Fitting an antibody to the IprA winged helix-turn-helix domain

This site posed a problem of mixed chemistry. Its helices and loops set leucines among serines and long basic side chains, and a binder had to cover the greasy patches without leaving the polar groups short of partners. The target was an IprA winged helix-turn-helix domain-containing protein from Gammaproteobacteria, and the binder an antibody Fv. Every structure and binding effect described here was a computational prediction, not a measurement.

The target sequence: MTSLLAYHTSYMVYRDDLVLQQRTYSVIRNQLLEMMLLSEETRQRVSILEYIQDRTLLSRSSILNVLSALKKGGYIAFARGGYLQNIVSLPEKF

The starting antibody: VH: QVQLLQSGAELVRPGASVTLSCKASGYSSDLIVDHWVKQTPVRGLDWIGAFYEIFENEASNQKVKGRAILTADKSSSTAYMELRSLTSEDSAVYYCTREEIIGPVDVWGTGTTVTVSS VL: DVLMTQTPLSLPVSLGGQASISCRSSQSLLDSDGDLELEWYLQKPGQSPKLLIYKGSNRASGVPDRFSGSGSGTDFTLKISRVETEDLGVYYCFQDLFLPYTFGGGTKLEIK

Computed backbone of the complex, before any changes:
């Protein structure tokens, strides 16, 4: 009972943070999908942060928080030199 | 508390290269951005570039395009800036700063004086 | 590049007086979350710069409440009430919304 209630309370706090992050995530997700339409040669010449920040007006911290979570979760991979190499999968909601 | 220890003063000839280092000590997180800032009396502070350690990628000011190479070595907690093809206009104090995106730490090193003289 | 224009270049004040420093950007610094991506730094003589204000109006840890930042998309002000000797130095505004990131030219605060 208490473990389930504590879990539910933690989930609700996590859900609120995730909802706020969902708007940012959706914007970043669209940018990542758009980048994968570029050739690999073109992606190698594009800083992922610069690409997203210039096109979205998101803060650096907002972008890095989402990208870090996606990388740590194994959803995206970066090649040597820091360009977007691969999208393994992108959830529609984060 | 994080501290940034920068390498010592450099006296170099025009056309040479210099590599500046910036070693972090103390607690540090995963999400690190290493910035480099130039200071002269005339221009004040001028952002040179940043290295985003999680992506192993840099962004730099167009003014130093192709001459500045930013890297970091996570095993030694040290950031590096190599500045090539030096001219007298590169004589300045160079600061490193560390931004930890998770956790509001904005820490500056003590600066490295670079003097370029013929 | 976003041009950051600070005025005045030099600001003499009396101890205990009030100082007001202006910074203007050539583009709006309002991000998509509604935050202003504008910082204020103080560099005291012989020291490295230190963060005072982030996101336009938030005081960094340990910064006294006599420092206040305000502004709108392109016009920003740093106010210092009851100026003390430890407030002397050069103040810089900084934007980090658009690459390359840019500083203002600085404002030297000095005692009359």
């Amino acid at each position: 009972m208490t473990s389930l209630l504590a879990y539910h309370t933690s989930y609700m706090v996590y859900r609120d943070d995730l909802v706020l992050q969902q708007r940012t995530y959706s914007v970043i997700r669209n940018q990542l999908l758009e980048m994968m339409l570029l050739s690999e040669e073109t992606r190698q010449r594009v800083s992922i942060l610069e690409y997203i920040q210039d096109r979205t007006l998101l803060s650096r911290s907002s972008i890095l928080n989402v990208l870090s979570a996606l990388k740590k979760g194994g959803y995206i991979a970066f090649a040597r030199g820091g360009y977007l190499q691969n999208i393994v999968s992108l959830p529609e909601k984060f | 508390q994080v501290q940034l220890l920068q390498s010592g003063a450099e006296l170099v000839r025009p056309g040479a290269s210099v590599t500046l280092s910036c070693k972090a000590s103390g607690y540090s997180s995963d999400l690190i951005v290493d910035h480099w800032v130039k200071q002269t009396p005339v221009r004040g502070l001028d952002w040179i570039g940043a290295f985003y350690e999680i992506f192993e990628n840099e962004a730099s000011n167009q003014k130093v395009k192709g001459r500045a190479i930013l890297t970091a070595d996570k095993s030694s907690s040290t950031a590096y800036m190599e500045l090539r093809s030096l001219t007298s206009e590169d004589s300045a104090v160079y600061y490193c700063t560390r931004e930890e995106i998770i956790g509001p730490v904005d820490v500056w090193g003590t600066g490295t004086t670079v003097t370029v003289s013929s | 590049d976003v041009l950051m224009t600070q005025t005045p270049l030099s600001l003499p004040v009396s101890l205990g007086g009030q100082a007001s420093i202006s910074c203007r950007s050539s583009q709006s610094l309002l991000d998509s979350d509604g935050d202003l991506e504008l910082e204020w730094y103080l560099q005291k003589p012989g020291q490295s710069p230190k963060l005072l204000i982030y996101k336009g109006s938030n005081r960094a840890s340990g910064v006294p409440d006599r420092f206040s930042g305000s502004g709108s998309g392109t016009d920003f002000t740093l106010k210092i009430s009851r100026v003390e000797t430890e407030d002397l130095g050069v103040y810089y505004c900084f934007q980090d919304l658009f690459l390359p990131y840019t500083f203002g030219g600085g404002t030297k605060l000095e005692i009359k």

Numbering ran sequentially along each chain. Antibody residues are marked heavy or light, and all others belong to the target. Each step altered the best design so far, called the template.

The first step combined heavy I54L and F55K with light D96S and Y101I, and ranked lower than the start. No reliable pose emerged. In CDR-H2, heavy Ile54 had rested against Ser68 and Lys71, and heavy Phe55 against Leu64, Leu67 and Phe78, while both light residues, in CDR-L3, had bonded to Gln53 and Arg60. Putting a charge into a hydrophobic patch and removing partners of Arg60 were both plausible costs.

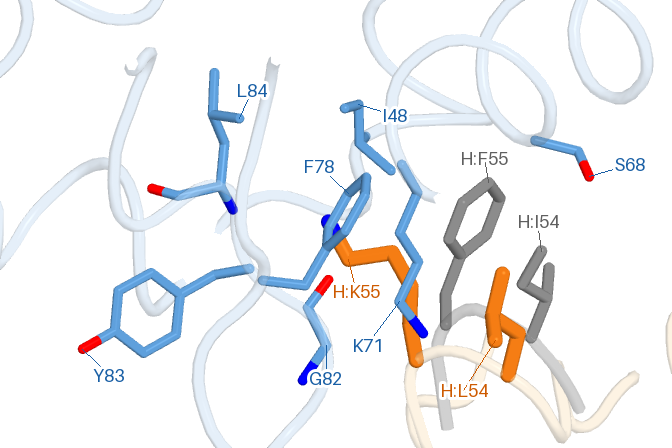
Heavy F55K and I54L laid onto the earlier pose near Ser68, Lys71 and Phe78, with old side chains gray, new ones orange and target residues blue. In every panel, a dashed line is a polar contact in that particular model; the description keeps to bonds found in a majority of the models.

Heavy I54T with light D31V was predicted to diminish binding, and its placement was uncertain. Threonine offered Ser68 and Lys71 less hydrocarbon than isoleucine had, while valine removed a CDR-L1 charge that had only grazed Leu57 and Ser59. Either could have been responsible.

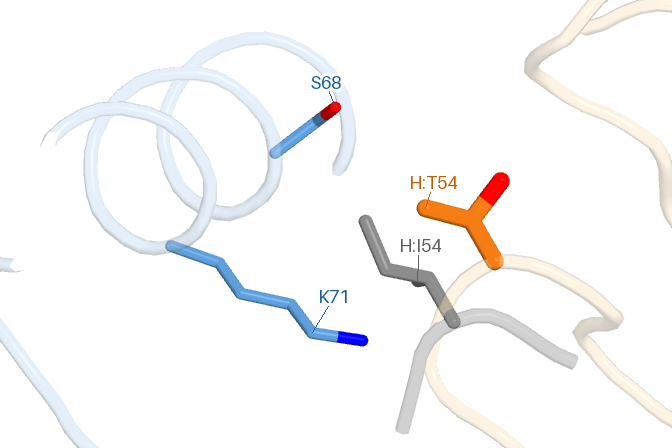
Heavy I54T beside Ser68 and Lys71.

Heavy E99S and light D33G together scored below the template, again without a dependable pose. Heavy Glu99, in CDR-H3, had formed a salt bridge with Arg60, and light Asp33 a hydrogen bond with Ser62. Serine could not supply the charge, and glycine may also have loosened CDR-L1.

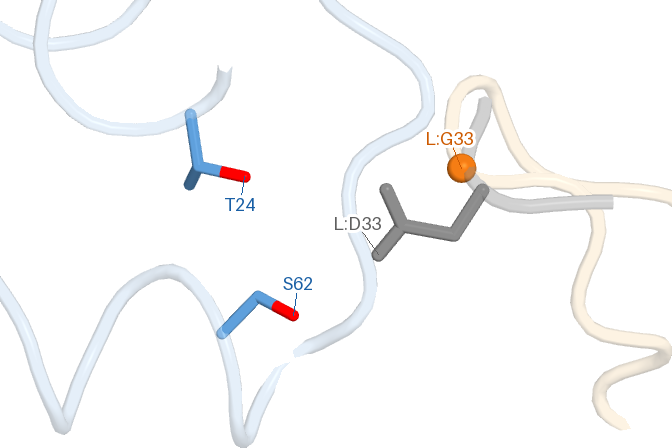
Light D33G laid onto the earlier pose near Thr24 and Ser62.

Light S32L, made alone, was predicted to boost binding and became the template. Serine had held Leu57 through a backbone hydrogen bond. Leucine kept that bond, added another from its backbone to Arg23, and nestled against Arg23, Leu57 and Leu58, while neighboring light Asp33 gained a bond to Thr24. The larger side chain apparently covered hydrophobic surface that serine had left unused.

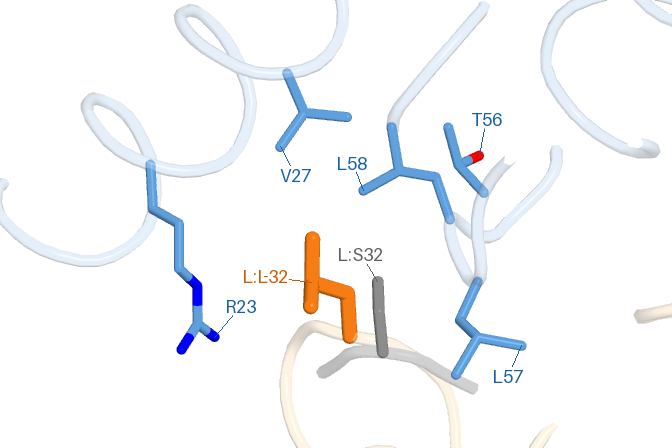
Light S32L among Arg23, Val27, Leu57 and Leu58.

Next came heavy N57E with light L99D, which ranked higher and was carried forward. Like the asparagine, heavy Glu57 bonded to Ser47 and touched Gly82, but it also lay against Gly81. Nearby, heavy Phe55 gained backbone hydrogen bonds to both glycines, and heavy Glu56 reached Arg80. Light position 99 gave up its contact with Glu50 and only brushed Gln53. A better seated CDR-H2 may have explained the gain, though neither substitution was tested alone.

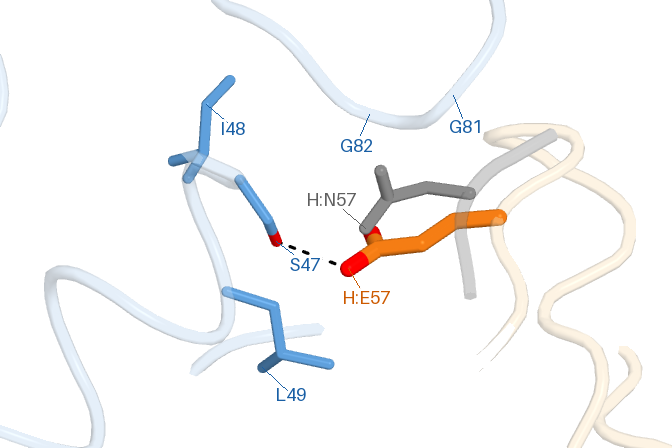
Heavy N57E near Ser47, Gly81 and Gly82.

Heavy F55M and I101L, with light D96Y and Y101E, were predicted to be tolerated, ranking about level with the template, which stayed. The pose shifted. Methionine still occupied the patch at Leu64 and Phe78, and heavy position 101 moved from Ser61 and Leu64 to Asn65. Both light positions and heavy Glu99 lost their bonds to Arg60, but heavy Glu57 formed a salt bridge with it, perhaps compensating.

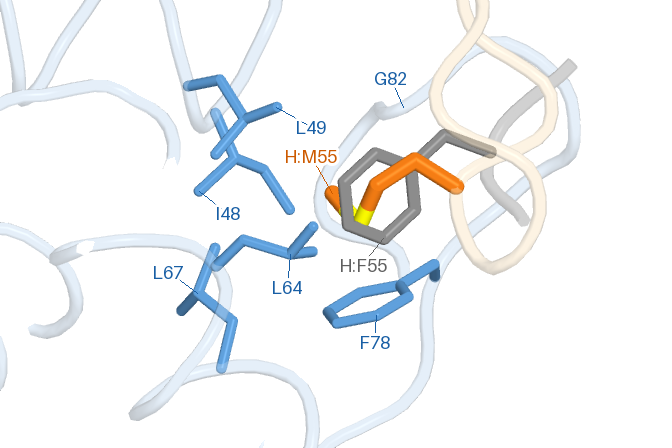
Heavy F55M among Leu49, Leu64 and Phe78.

The pairing of heavy D34Y and Y52E was expected to reduce affinity. Heavy position 34 had no lasting target contact before or after. Heavy Tyr52 had spanned Leu49, Arg60 and Leu64, whereas glutamate kept only Leu64, and heavy Glu99 lost its bridge to Arg60. The broad ring probably suited this surface better than an unpaired charge.

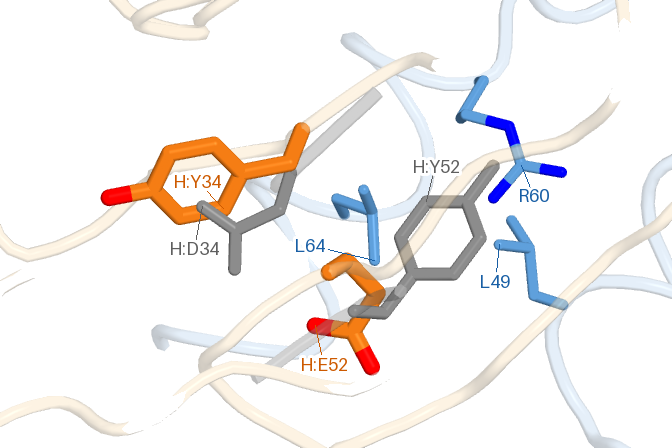
Heavy Y52E and D34Y, shown with Leu49, Arg60 and Leu64.

A step joining heavy I54L and F55L to light D31E and L97M scored above the template and replaced it. Heavy Leu54 extended from Ser68 to Leu67 and Phe78, and heavy Leu55 lay against Leu49, Leu64 and Phe78 with its backbone bonds intact. The longer light Glu31 took over the Ser62 hydrogen bond from light Asp33, and light Met97 turned glancing contacts with Leu57 and Ser59 into firm ones. The credit could not be divided, but the return of I54L showed that it could belong to a favored combination.

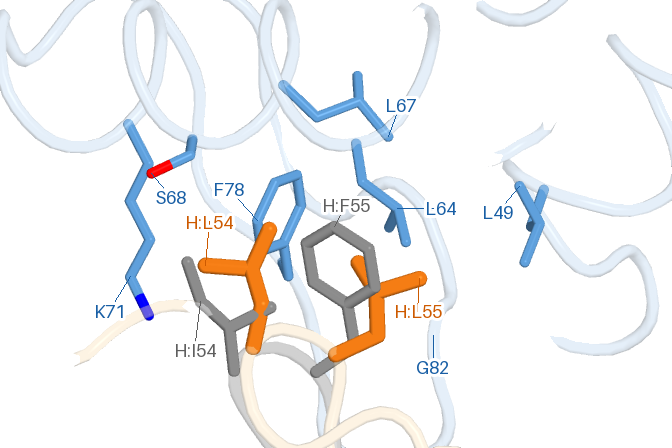
Heavy F55L and I54L near Leu49, Leu64, Leu67 and Phe78.

Heavy L55H with light E31Y ranked far lower, and the complex could not be placed with confidence. Histidine brought a polar ring to the patch of Leu49, Leu64 and Phe78. Tyrosine replaced the carboxylate that had bonded to Ser62 with a bulky ring. Both were plausibly poor matches.

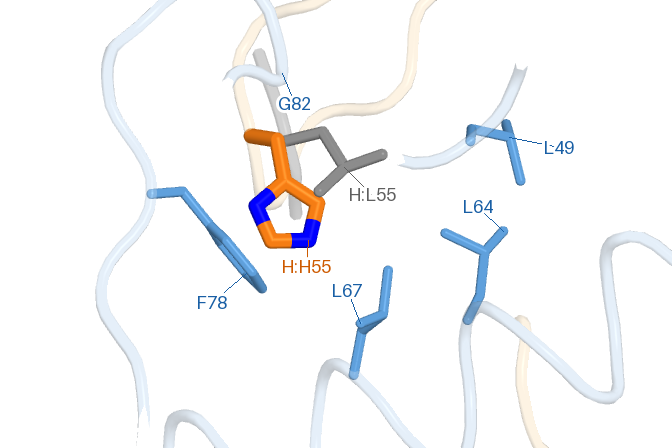
Heavy L55H laid onto the earlier pose near Leu49, Leu64 and Phe78.

Heavy D30Y and L54F, together with light D33Y, were predicted to be severely damaging and left no trustworthy pose. Heavy Asp30 had skimmed Lys72, heavy Leu54 had fitted against Leu67, Ser68 and Phe78, and light Asp33 had bonded to Thr24. So many aromatic rings may have crowded the interface.

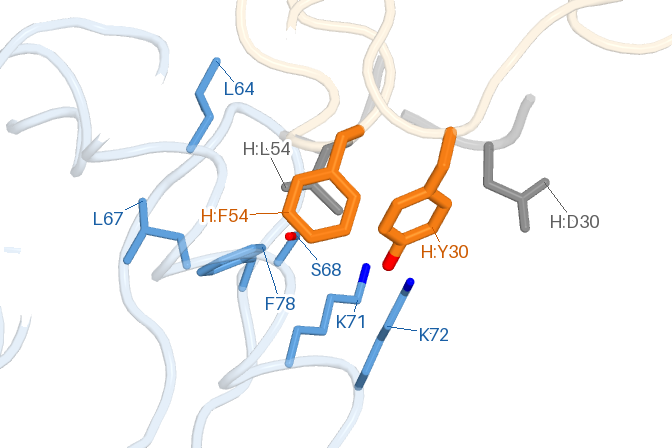
Heavy L54F and D30Y near Leu67, Ser68, Lys72 and Phe78.

With heavy Y52D, L54P and I101T plus light M97R, the design scored far below the template. Heavy Asp52 gained a salt bridge to Arg60, as did light Asp99, but heavy Glu99 lost its own. Heavy Asp52 and Pro54 otherwise touched only Leu64, heavy Thr101 let go of Ser61 and Leu64, and light Arg97 hardly met Leu57 or Ser59. New charge pairs seemingly could not repay so much lost packing.

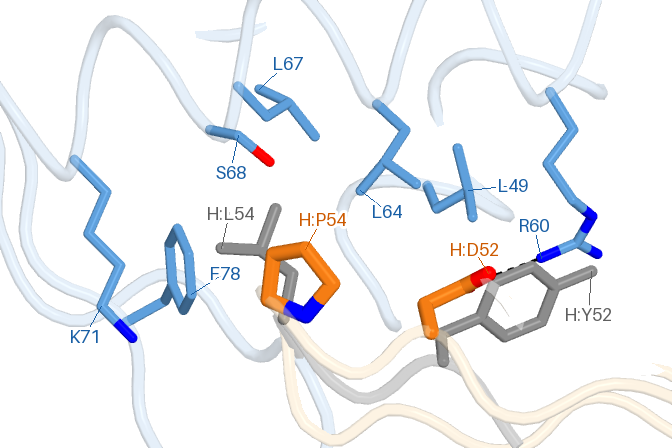
Heavy L54P and Y52D near Arg60, Leu64, Leu67 and Phe78.

The conservative pair heavy E56Q and E99D was predicted to diminish binding. Glutamine reduced the salt bridge with Arg80 to a neutral hydrogen bond. Aspartate kept the charge but no longer reached Arg60, and light Asp96 lost that arginine too. Both charge and length appeared to matter, although their effects were not separated.

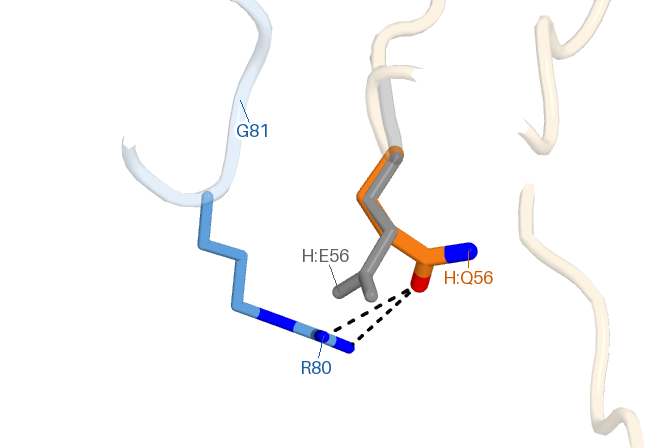
Heavy E56Q beside Arg80 and Gly81.

Heavy L54A with heavy E56L was expected to reduce affinity sharply, and no convincing pose was found. Alanine was presumably too small to cover Leu67 and Phe78, and leucine could not pair with the charge of Arg80.

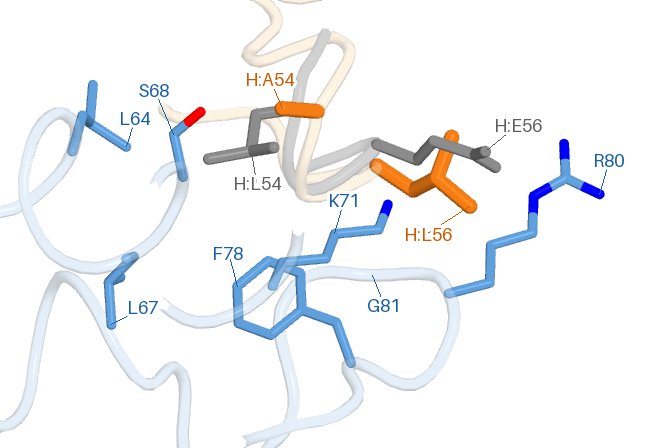
Heavy L54A and E56L laid onto the earlier pose near Leu67, Phe78 and Arg80.

Heavy I102R and light E37M were predicted to be advantageous and entered the template. In CDR-H3, isoleucine had made no persistent contact, whereas the long arginine donated a hydrogen bond to Asn65. Methionine lay against Ser59 as glutamate had, without the charge. The new bond was one likely contributor.

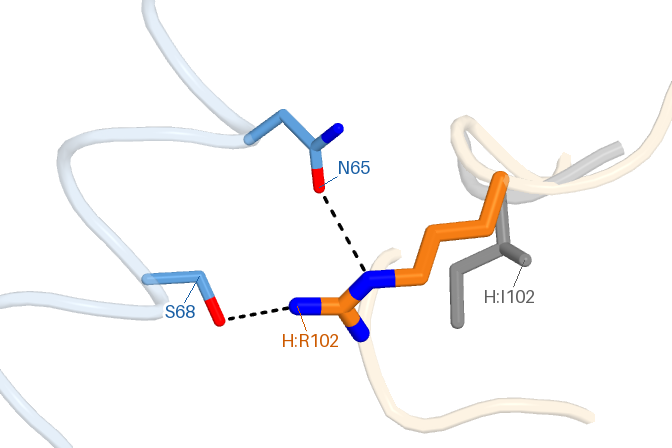
Heavy I102R near Asn65 and Ser68.

Heavy V33D and P104N, with light D33A, ranked higher and were kept. In CDR-H1, valine had scarcely reached Leu64, but aspartate formed a salt bridge with Arg60. Heavy position 104 still made no stable contact. Light Ala33 surrendered the Thr24 hydrogen bond, and heavy Tyr52 slipped off Leu64, so the added bridge may have outweighed those losses.

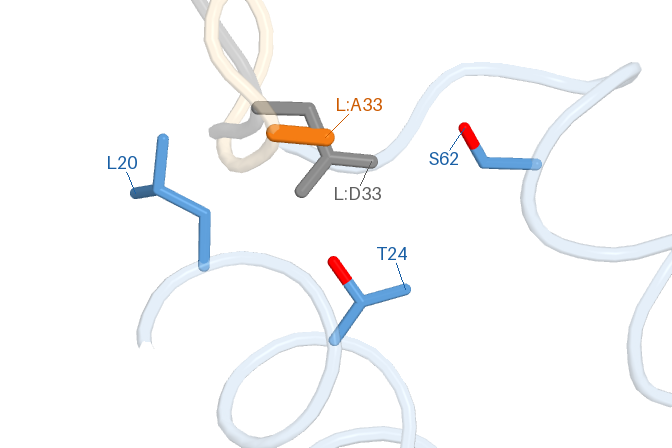
Light D33A near Leu20, Thr24 and Ser62.

That design was the best overall, ranking far higher than the start, with a confidently predicted interface.

Its sequence: VH: QVQLLQSGAELVRPGASVTLSCKASGYSSDLIDDHWVKQTPVRGLDWIGAFYELLEEEASNQKVKGRAILTADKSSSTAYMELRSLTSEDSAVYYCTREEIRGNVDVWGTGTTVTVSS VL: DVLMTQTPLSLPVSLGGQASISCRSSQSLLELAGDLMLEWYLQKPGQSPKLLIYKGSNRASGVPDRFSGSGSGTDFTLKISRVETEDLGVYYCFQDMFDPYTFGGGTKLEIK

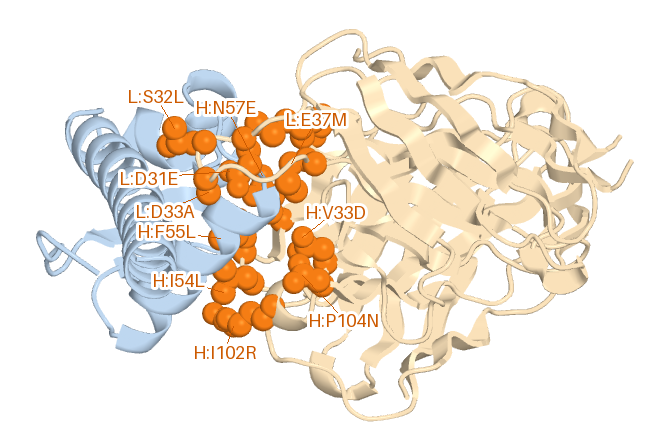
The whole final complex, with the target pale blue, the binder pale orange and side chains that differ from the start as orange spheres.

Taken together, the predictions favored hydrophobic cover in two places. Leucines at heavy 54 and 55, beside heavy Tyr52, covered Leu49, Leu64, Leu67 and Phe78, and heavy 55 also appeared to accept phenylalanine or methionine. Light Leu32 and Met97 covered the region around Leu57 and Leu58, with light S32L the only gain traced to a single substitution.

Around these patches, the predictions favored well-placed polar partners. Arg60 was held by heavy Asp33, heavy Glu99, light Asp96 and light Tyr101, and Arg80 by heavy Glu56. Heavy Glu57 bonded to Ser47, light Glu31 to Ser62, and heavy Arg102 to Asn65 and Ser68, while the CDR-H2 backbone paired with Gly81 and Gly82.

The choices to avoid, all judged in combinations, were lysine or histidine at heavy 55, a small residue or aromatic ring at heavy 54, an acid in place of heavy Tyr52, a neutral residue at heavy 56, and a shorter side chain at heavy 99. The predictions favored adding charge pairs only where the hydrophobic packing largely survived.